# Stepwise changes to a minibinder against the copper chaperone PCu(A)C

The target was the copper chaperone PCu(A)C from Hyphomicrobiales.

Target sequence: MKNIAHTLACFAAVLALAGSSAQAGDATAGDIVITQAWSRATPSGAKVAGGYLTIENKGAAPDRLISGSGDVAGKFEIHEMAMNNGVMTMRPLDKGLSIEPGKTVKLAPGGHHLMLMDLKQPLKEGDKVPVTLQFEKAGKVTLSLDVQSVGAKGPAGADKK

Starting binder sequence: ESPMEVLRRLLRRMIAAGGEFTLEEFREFKRRFLAHRGEVERDPEFRAIAQANKHDAYKIFLFLLEFQ

Modelled complex:
């Protein structure tokens, strides 16, 4: 009885050690480092928001962001803004977003982003929004989006750099 | 045509194009949307158009949020 409970506790501790190690807005899983995770506050009644962050692949092999999830929204998609012949669109990245070895990919307004759909409530400035990202190699990464002002151009302190 | 009738028509037009639009169409929609935000929030027909076409409508609304 006691030996079985002790073994389960050790297993849970090992799983916790395999989890991400992060500062505010940062997360790490395997060779993937995520920094500067943020969003913008949304108006009352808003059903959609963008999620933004920086992904570095410190490994020797490619990885790929496949999907995201979180209790904040009913569905996540990965999109790229595009303009073709003067027509603006958001293209879903159905095969995910590749991060080549040693490279950094930035999700930002006007470029690549997470699309948070069917928001359960508006995002308010100062909120910390838990999300989980799924990578092809690194697996799941849990982090928080720091919600900035409605017109924010970047994460907190972005102007200081 | 009332301001909300114009906004509903523009929303329907961009949705019918699959959530795609020209920069000029978007600027016109954005200008009117922001000028009449209170009415938009209280307009059940505008909400119903968006809810019936959520995927394309959400693209348009995310553009509004990103290009403020």
């Amino acid at each position: 009885m006691k030996n079985i409970a002790h073994t389960l506790a050790c297993f849970a501790a090992v799983l916790a050690l395999a989890g991400s190690s992060a500062q505010a807005g940062d997360a790490t899983a395997g060779d993937i480092v995520i920094t500067q995770a943020w969003s913008r506050a949304t108006p009352s009644g808003a059903k959609v928001a963008g999620g933004y962050l920086t992904i570095e692949n410190k490994g020797a092999a490619p990885d790929r962001l496949i999907s995201g999830s979180g209790d904040v929204a009913g569905k996540f998609e990965i999109h790229e803004m595009a303009m073709n012949n003067g027509v603006m669109t958001m293209r879903p990245l159905d095969k995910g977003l590749s991060i080549e070895p040693g490279k950094t990919v930035k999700l930002a307004p006007g470029g690549h982003h997470l699309m948070l759909m069917d928001l359960k409530q508006p995002l308010k400035e100062g909120d910390k929004v838990p999300v989980t990202l799924q990578f092809e190699k690194a697996g799941k990464v849990t982090l928080s989006l720091d919600v900035q002002s409605v017109g924010a151009k970047g994460p907190a302190g972005a102007d200081k750099k | 045509e009332s301001p909300m009738e114009v906004l509903r028509r523009l929303l329907r037009r961009m949705i019918a194009a699959g959530g795609e639009f020209t920069l000029e169409e978007f600027r016109e929609f954005k200008r009117r949307f922001l000028a009449h935000r209170g009415e938009v929030e209280r307009d059940p027909e505008f909400r119903a158009i968006a809810q019936a076409n959520k995927h394309d409508a959400y693209k348009i609304f995310l553009f509004l949020l990103e290009f403020q």

All structures and outcomes described here were predicted by computation, and none was tested experimentally.

## Step 1: His55Arg + Leu62Phe + Phe63Trp

Predicted binding was stronger with His55Arg + Leu62Phe + Phe63Trp, all in the binder's fourth helix, and this design became the current lead. Phe62 kept the leucine's contacts with target Ala49, Met90, His113 and Met115 while also reaching Val48, Gly50 and Met81. Trp63 stayed against target Met81, Met88 and Met90, trading Thr89 for Ala82. Where His55 had hydrogen-bonded to target Glu77, Arg55 formed salt bridges with Glu77 and Asp94. Larger aromatic rings plausibly suited this pliable, methionine-rich surface, although the step isolated no single change.

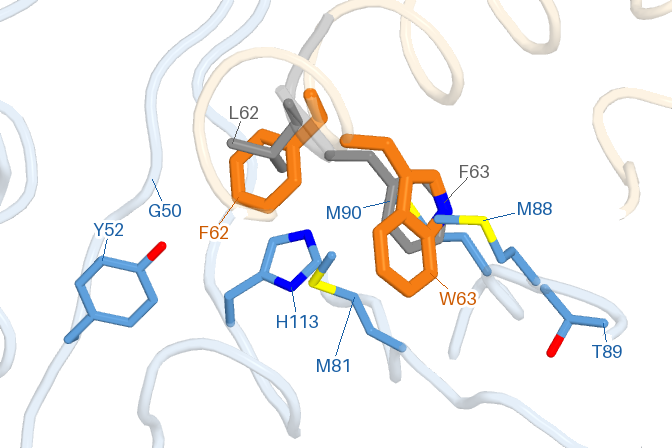
Leu62Phe and Phe63Trp, with old side chains in gray, new ones in orange and target residues, including Met81, Met88, Met90 and His113, in blue. Throughout, dashed lines are the polar contacts of just the one model drawn; only those that persist from model to model count as bonds in the text.

## Step 2: Gly19Met

Gly19Met, in a binder loop, had a negative predicted effect and was dropped. The glycine had only grazed target Met88, and methionine merely brushed Met88 and Thr89, while binder Phe67 lost contact with target Met83. The loop may have given up glycine's backbone freedom for little packing in return.

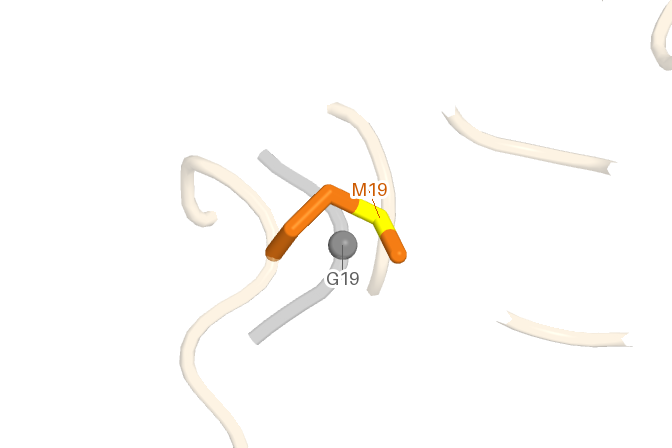
Gly19Met, with no target residue near enough to be drawn.

## Step 3: Lys30Arg

Lys30Arg, in the binder's second helix, strengthened predicted binding and was carried forward. Neither side chain made lasting contact with the target, so the contacts did not explain the gain.

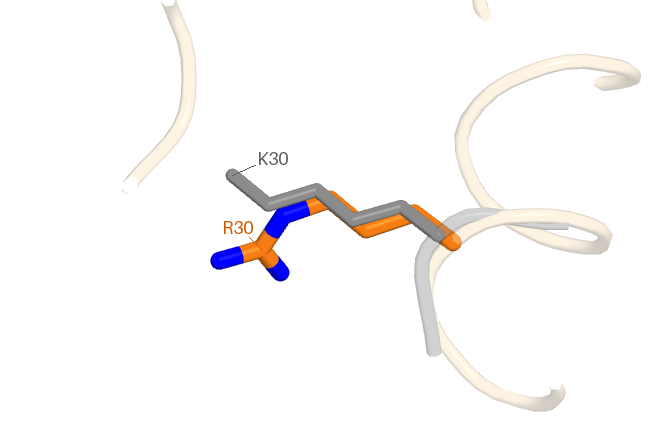
Lys30Arg, with no target residue within drawing range.

## Step 4: Glu20Trp + Leu23Lys + Phe62Leu + Leu65His

With Glu20Trp + Leu23Lys + Phe62Leu + Leu65His, predicted binding was far weaker, and the current lead stood. The altered binder could not be placed reliably on the target. Previously, Glu20 had rested on target Thr89, Leu23 on target Met83 and Met88, and Leu65 on target Pro43 and Val48. Making both leucines polar while shrinking Phe62 probably removed too much hydrophobic packing.

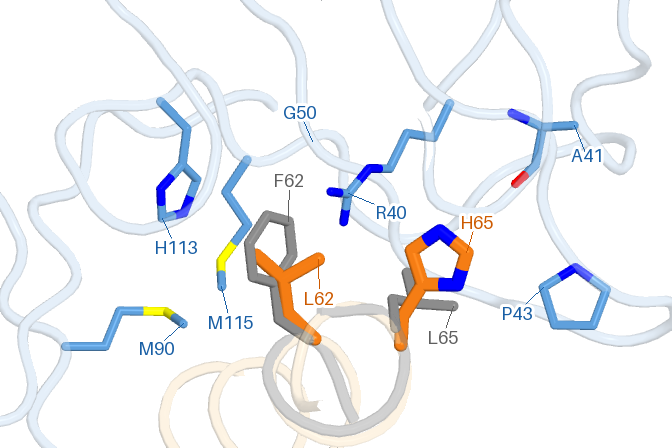
Phe62Leu and Leu65His with target residues including Arg40, Pro43, Met90 and His113.

## Step 5: Gln51Glu

Gln51Glu, in the binder's third helix, left predicted binding about the same and was not kept. Glutamine had no stable partner on the target, and glutamate only skimmed target Lys47, forming no salt bridge despite their opposite charges.

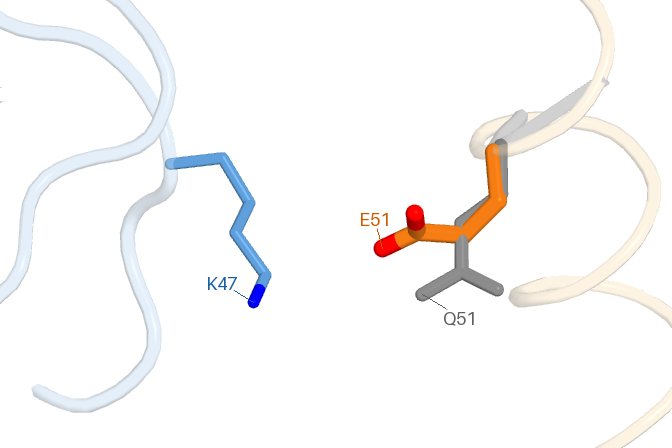
Gln51Glu beside target Lys47.

## Step 6: Arg27Glu + Leu34Arg + Arg42Lys

The predicted effect of Arg27Glu + Leu34Arg + Arg42Lys was neutral, leaving the current lead in place. These positions in the binder's second helix did not engage the target before or after, which may be why even a charge reversal was tolerated.

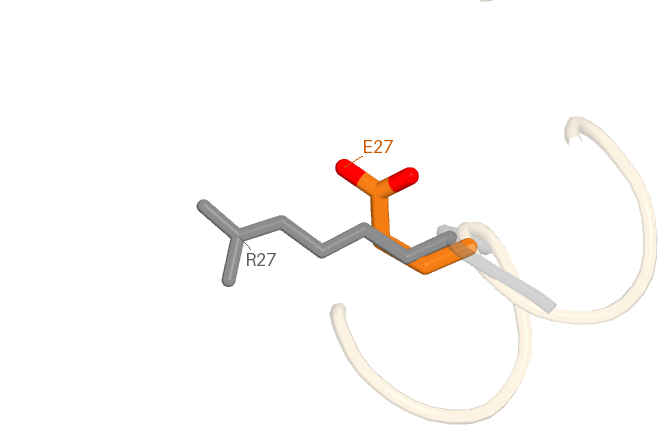
Arg27Glu, with no target residue close enough to appear.

## Step 7: Phe61Trp

Phe61Trp made no appreciable difference to predicted binding and was set aside. Although on the binder's fourth helix, either ring lay at the fringe of the interface, just brushing target Val48. The extra bulk apparently found little to pack against.

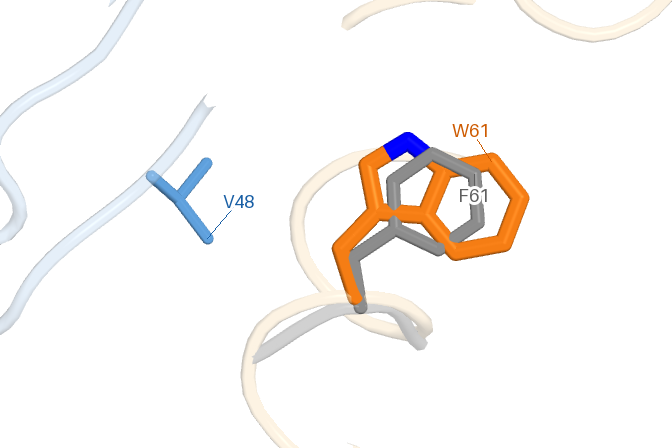
Phe61Trp beside target Val48.

## Step 8: Phe21Glu + Leu23Ile + Lys54His

Phe21Glu + Leu23Ile + Lys54His had a strongly negative predicted effect and was rejected. In the binder loop, Glu21 kept the backbone hydrogen bond to target Met88 but lost the ring's packing there, whereas Ile23 preserved the leucine's contacts. His54 gave up the salt bridge to target Asp118. The binder shifted, and its Tyr58 left target Met117 and Asp118. The losses at binder positions 21 and 54 were the likelier causes.

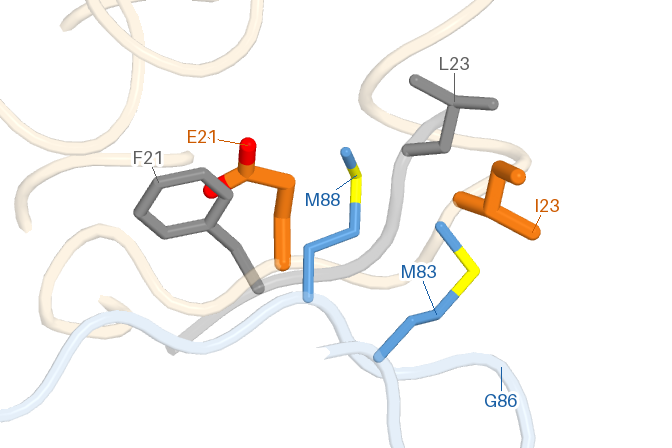
Leu23Ile and Phe21Glu with target Met83, Gly86 and Met88.

## Step 9: Ala57Ser

Predicted binding was essentially unchanged by Ala57Ser, so the current lead remained. Neither residue at this position in the binder's fourth helix held a contact with the target.

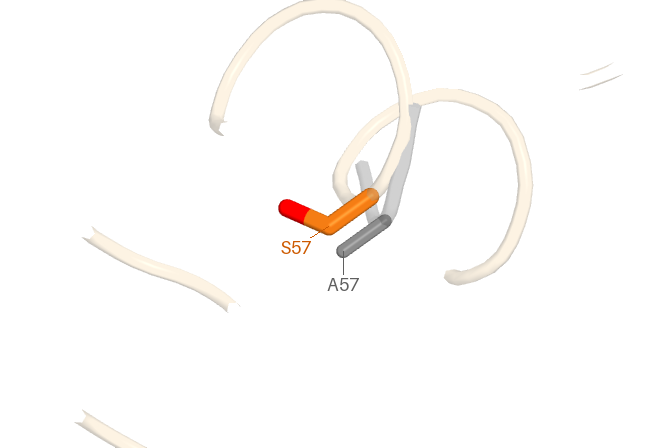
Ala57Ser, with no target residue near enough to be shown.

## Step 10: Thr22Glu + Leu23Glu + Phe62Leu

Thr22Glu + Leu23Glu + Phe62Leu made predicted binding much weaker and was discarded. Binder position 22 stayed marginal, while Glu23 kept its backbone hydrogen bond to target Gly86 but lost Met83. Leu62 retained only target Met81, Met90 and His113, and the binder moved, breaking the hydrogen bond from its Tyr58 to target Asp118. Both the charge beside the methionines and the smaller side chain at 62 may have contributed.

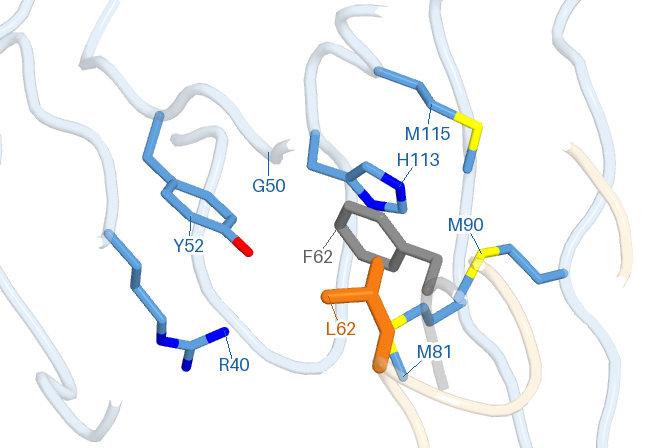
Phe62Leu with target residues including Gly50, Met81, Met90, His113 and Met115.

## Step 11: Lys54Ile + Tyr58His + Phe62Ser

A large negative predicted effect followed Lys54Ile + Tyr58His + Phe62Ser, which was not adopted. No dependable bound arrangement emerged. In the current lead, Lys54 and Tyr58 both bonded to target Asp118, and Phe62 covered the neighboring hydrophobic patch. Altering them together presumably left the fourth helix without enough anchorage.

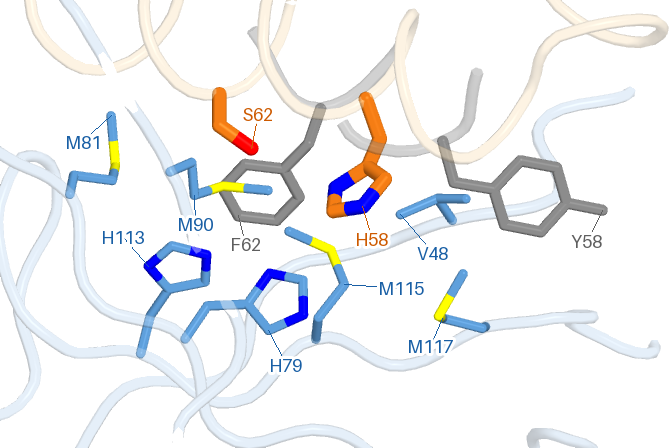
Phe62Ser and Tyr58His with target residues including Val48, Met90, Met115 and Met117.

## Step 12: Trp63Ile

Trp63Ile alone gave far weaker predicted binding, and the tryptophan stayed. Isoleucine still touched target Met88 and Met90 but no longer reached Met81 or Ala82, and binder Phe26 lost its packing against target Met88. A short, branched side chain seemed unable to replace the broad indole ring, despite being hydrophobic.

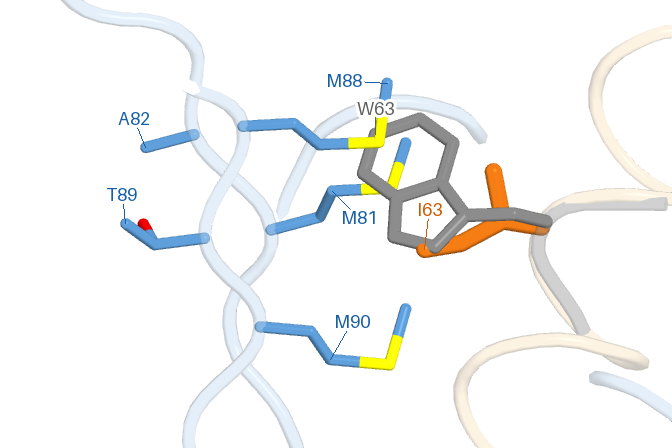
Trp63Ile with target Met81, Ala82, Met88, Thr89 and Met90.

## Step 13: Phe62Glu

The predicted effect of Phe62Glu was negative, and the change was dropped. Glutamate abandoned most of the ring's partners, hydrogen-bonding instead to target Tyr52 and the backbone of Gly110. The binder repositioned, and its Tyr58 lost the hydrogen bond to target Asp118. The new polar bonds apparently did not repay the lost hydrophobic burial.

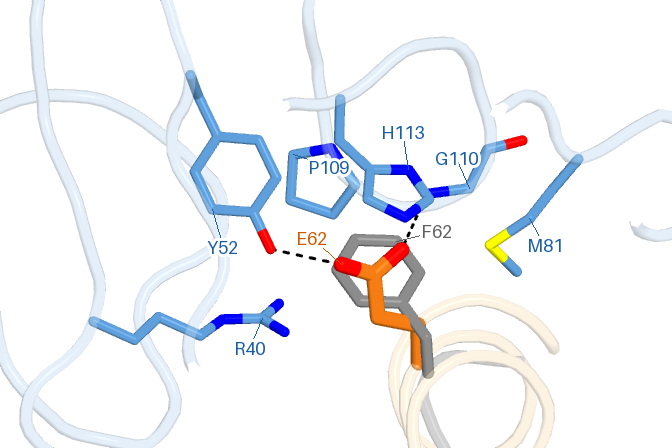
Phe62Glu, with the old binder overlaid on the new pose, near target residues including Tyr52, Met81, Pro109 and Gly110.

## Step 14: Glu20Tyr + Lys54His + Glu66Asp + Gln68Tyr

Predicted binding became much weaker with Glu20Tyr + Lys54His + Glu66Asp + Gln68Tyr, so the current lead was retained. Tyr20 still lay on target Thr89, Asp66 kept the salt bridge to target Arg40, and Tyr68 gained a backbone hydrogen bond with target Lys153. However, His54 lacked the salt bridge to target Asp118, from which binder Tyr58 also detached. This echoed step 8, though histidine was isolated in neither case.

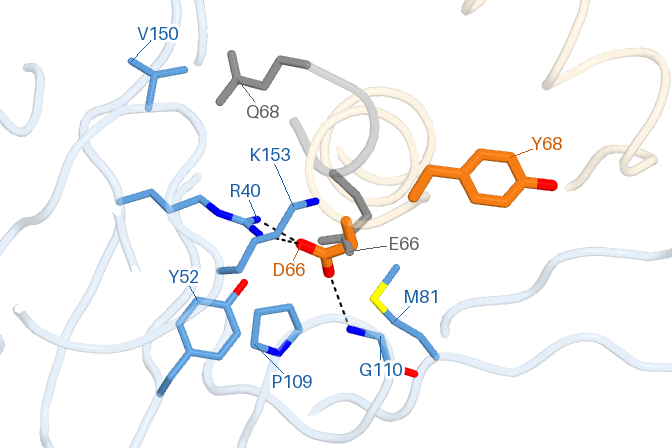
Glu66Asp and Gln68Tyr with target residues including Arg40, Pro109, Gly110 and Lys153.

## Step 15: Lys54Asn

Lys54Asn weakened predicted binding and was not kept. The shorter, neutral asparagine lost the salt bridge to target Asp118, and binder Tyr58 lost its hydrogen bond and packing there too. This single change suggested that lysine both supplied a complementary charge and helped seat the tyrosine.

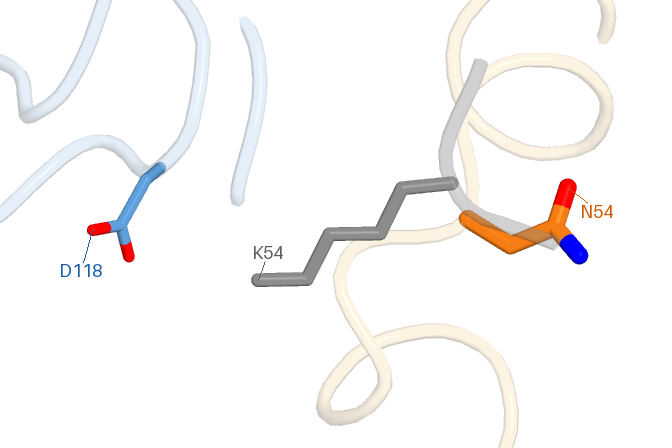
Lys54Asn beside target Asp118.

## Step 16: Met14Leu + Arg27Glu + Ala57Ser + Leu65Gln

Met14Leu + Arg27Glu + Ala57Ser + Leu65Gln had a positive predicted effect and became the current lead. Of these binder positions, only 65 engaged the target. Leucine had packed against target Pro43 and Val48; glutamine kept Pro43 and hydrogen-bonded to the Val48 backbone. That bond was a plausible source of the gain, since Arg27Glu and Ala57Ser had appeared in neutral steps, but a contribution from them or from Met14Leu in the first helix could not be excluded.

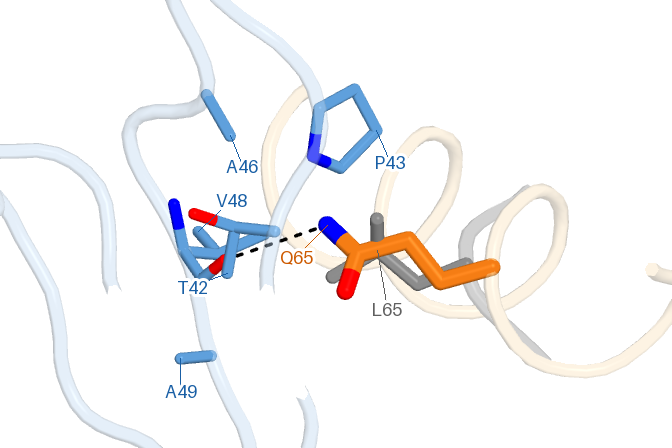
Leu65Gln with target Thr42, Pro43, Ala46, Val48 and Ala49.

## Step 17: Tyr58Arg

With Tyr58Arg, predicted binding was weaker, and the tyrosine was retained. Arginine kept contact with target Val48 and Met117, lost Lys47, and replaced the hydrogen bond to Asp118 with a salt bridge. Binder Lys54 lost its own bridge to that aspartate, suggesting that the positive side chains competed for it.

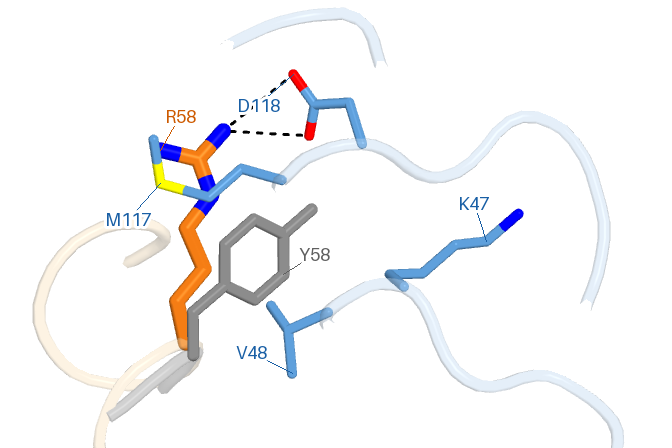
Tyr58Arg with target Lys47, Val48, Met117 and Asp118.

## Step 18: Trp63Phe

The reversion Trp63Phe had a strongly negative predicted effect and was rejected. Both rings lay against target Met81, Met88 and Met90, so the identity of the partners did not explain the loss. Taken with Trp63Ile, it suggested that this site favored tryptophan's larger surface.

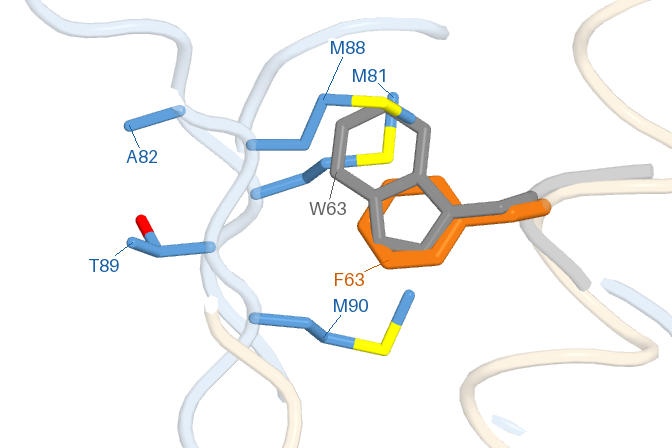
Trp63Phe with target Met81, Ala82, Met88, Thr89 and Met90.

## Step 19: Phe26Tyr

Phe26Tyr, in the binder's second helix, left predicted binding far weaker and was discarded. Either ring packed against target Met88, and binder Arg55 even gained a salt bridge to target Glu77, so the contacts offered no explanation. The added hydroxyl may have been poorly accommodated in nonpolar surroundings.

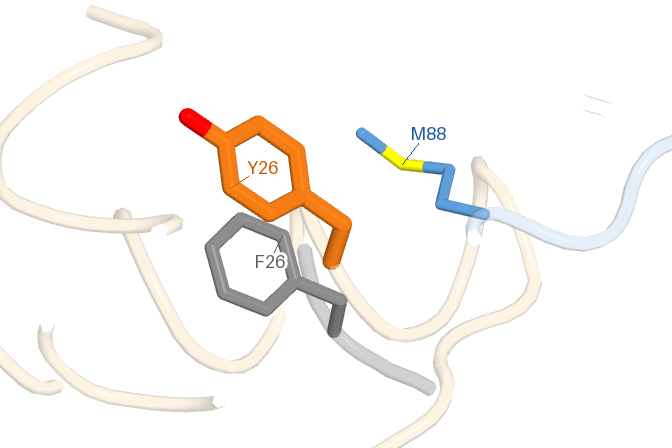
Phe26Tyr beside target Met88.

## The final design

The best design was that of step 16, with a confidently modelled interface and far stronger predicted binding than the start. It carried Met14Leu + Arg27Glu + Lys30Arg + His55Arg + Ala57Ser + Leu62Phe + Phe63Trp + Leu65Gln.

Final binder sequence: ESPMEVLRRLLRRLIAAGGEFTLEEFEEFRRRFLAHRGEVERDPEFRAIAQANKRDSYKIFFWLQEFQ

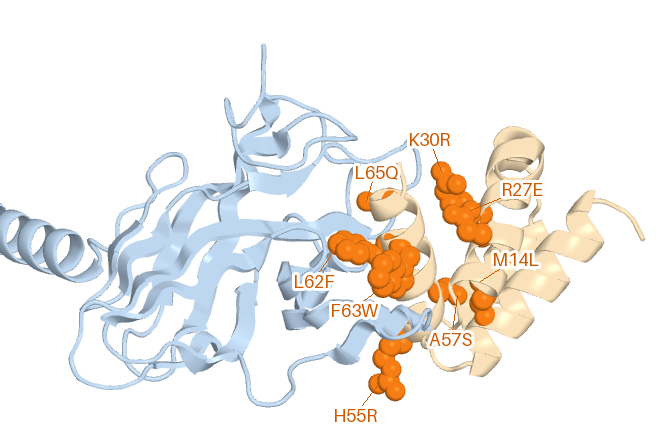
The final complex, with the target in pale blue, the binder in pale orange and side chains that differ from the start as orange spheres.

## What the target wanted from a binder

The predictions favored large aromatic side chains on the binder's fourth helix, set against the target's methionine-rich strands. Trp63 covered target Met81, Met88 and Met90, while Phe62 spanned the adjoining patch that included target Val48, Met90, His113 and Met115. Nonpolar binder residues Phe21, Leu23, Phe26 and Phe67 gathered around target Met88, with the backbones of Phe21 and Leu23 hydrogen-bonding to target Met88 and Gly86, respectively.

Around this core, the favored design paired binder Lys54 and Tyr58 with target Asp118, and binder Glu66 with target Arg40 and Tyr52. Binder Gln65 bonded to the backbone of target Val48, although its benefit was never isolated.

The predictions argued against smaller side chains at binder position 63, a negative charge at 62, loss of the lysine at 54, arginine at 58, tyrosine at 26 and methionine in place of Gly19. Charges at 21 or 23 and smaller neutral residues at 62 also fared poorly, but were tested only alongside other changes.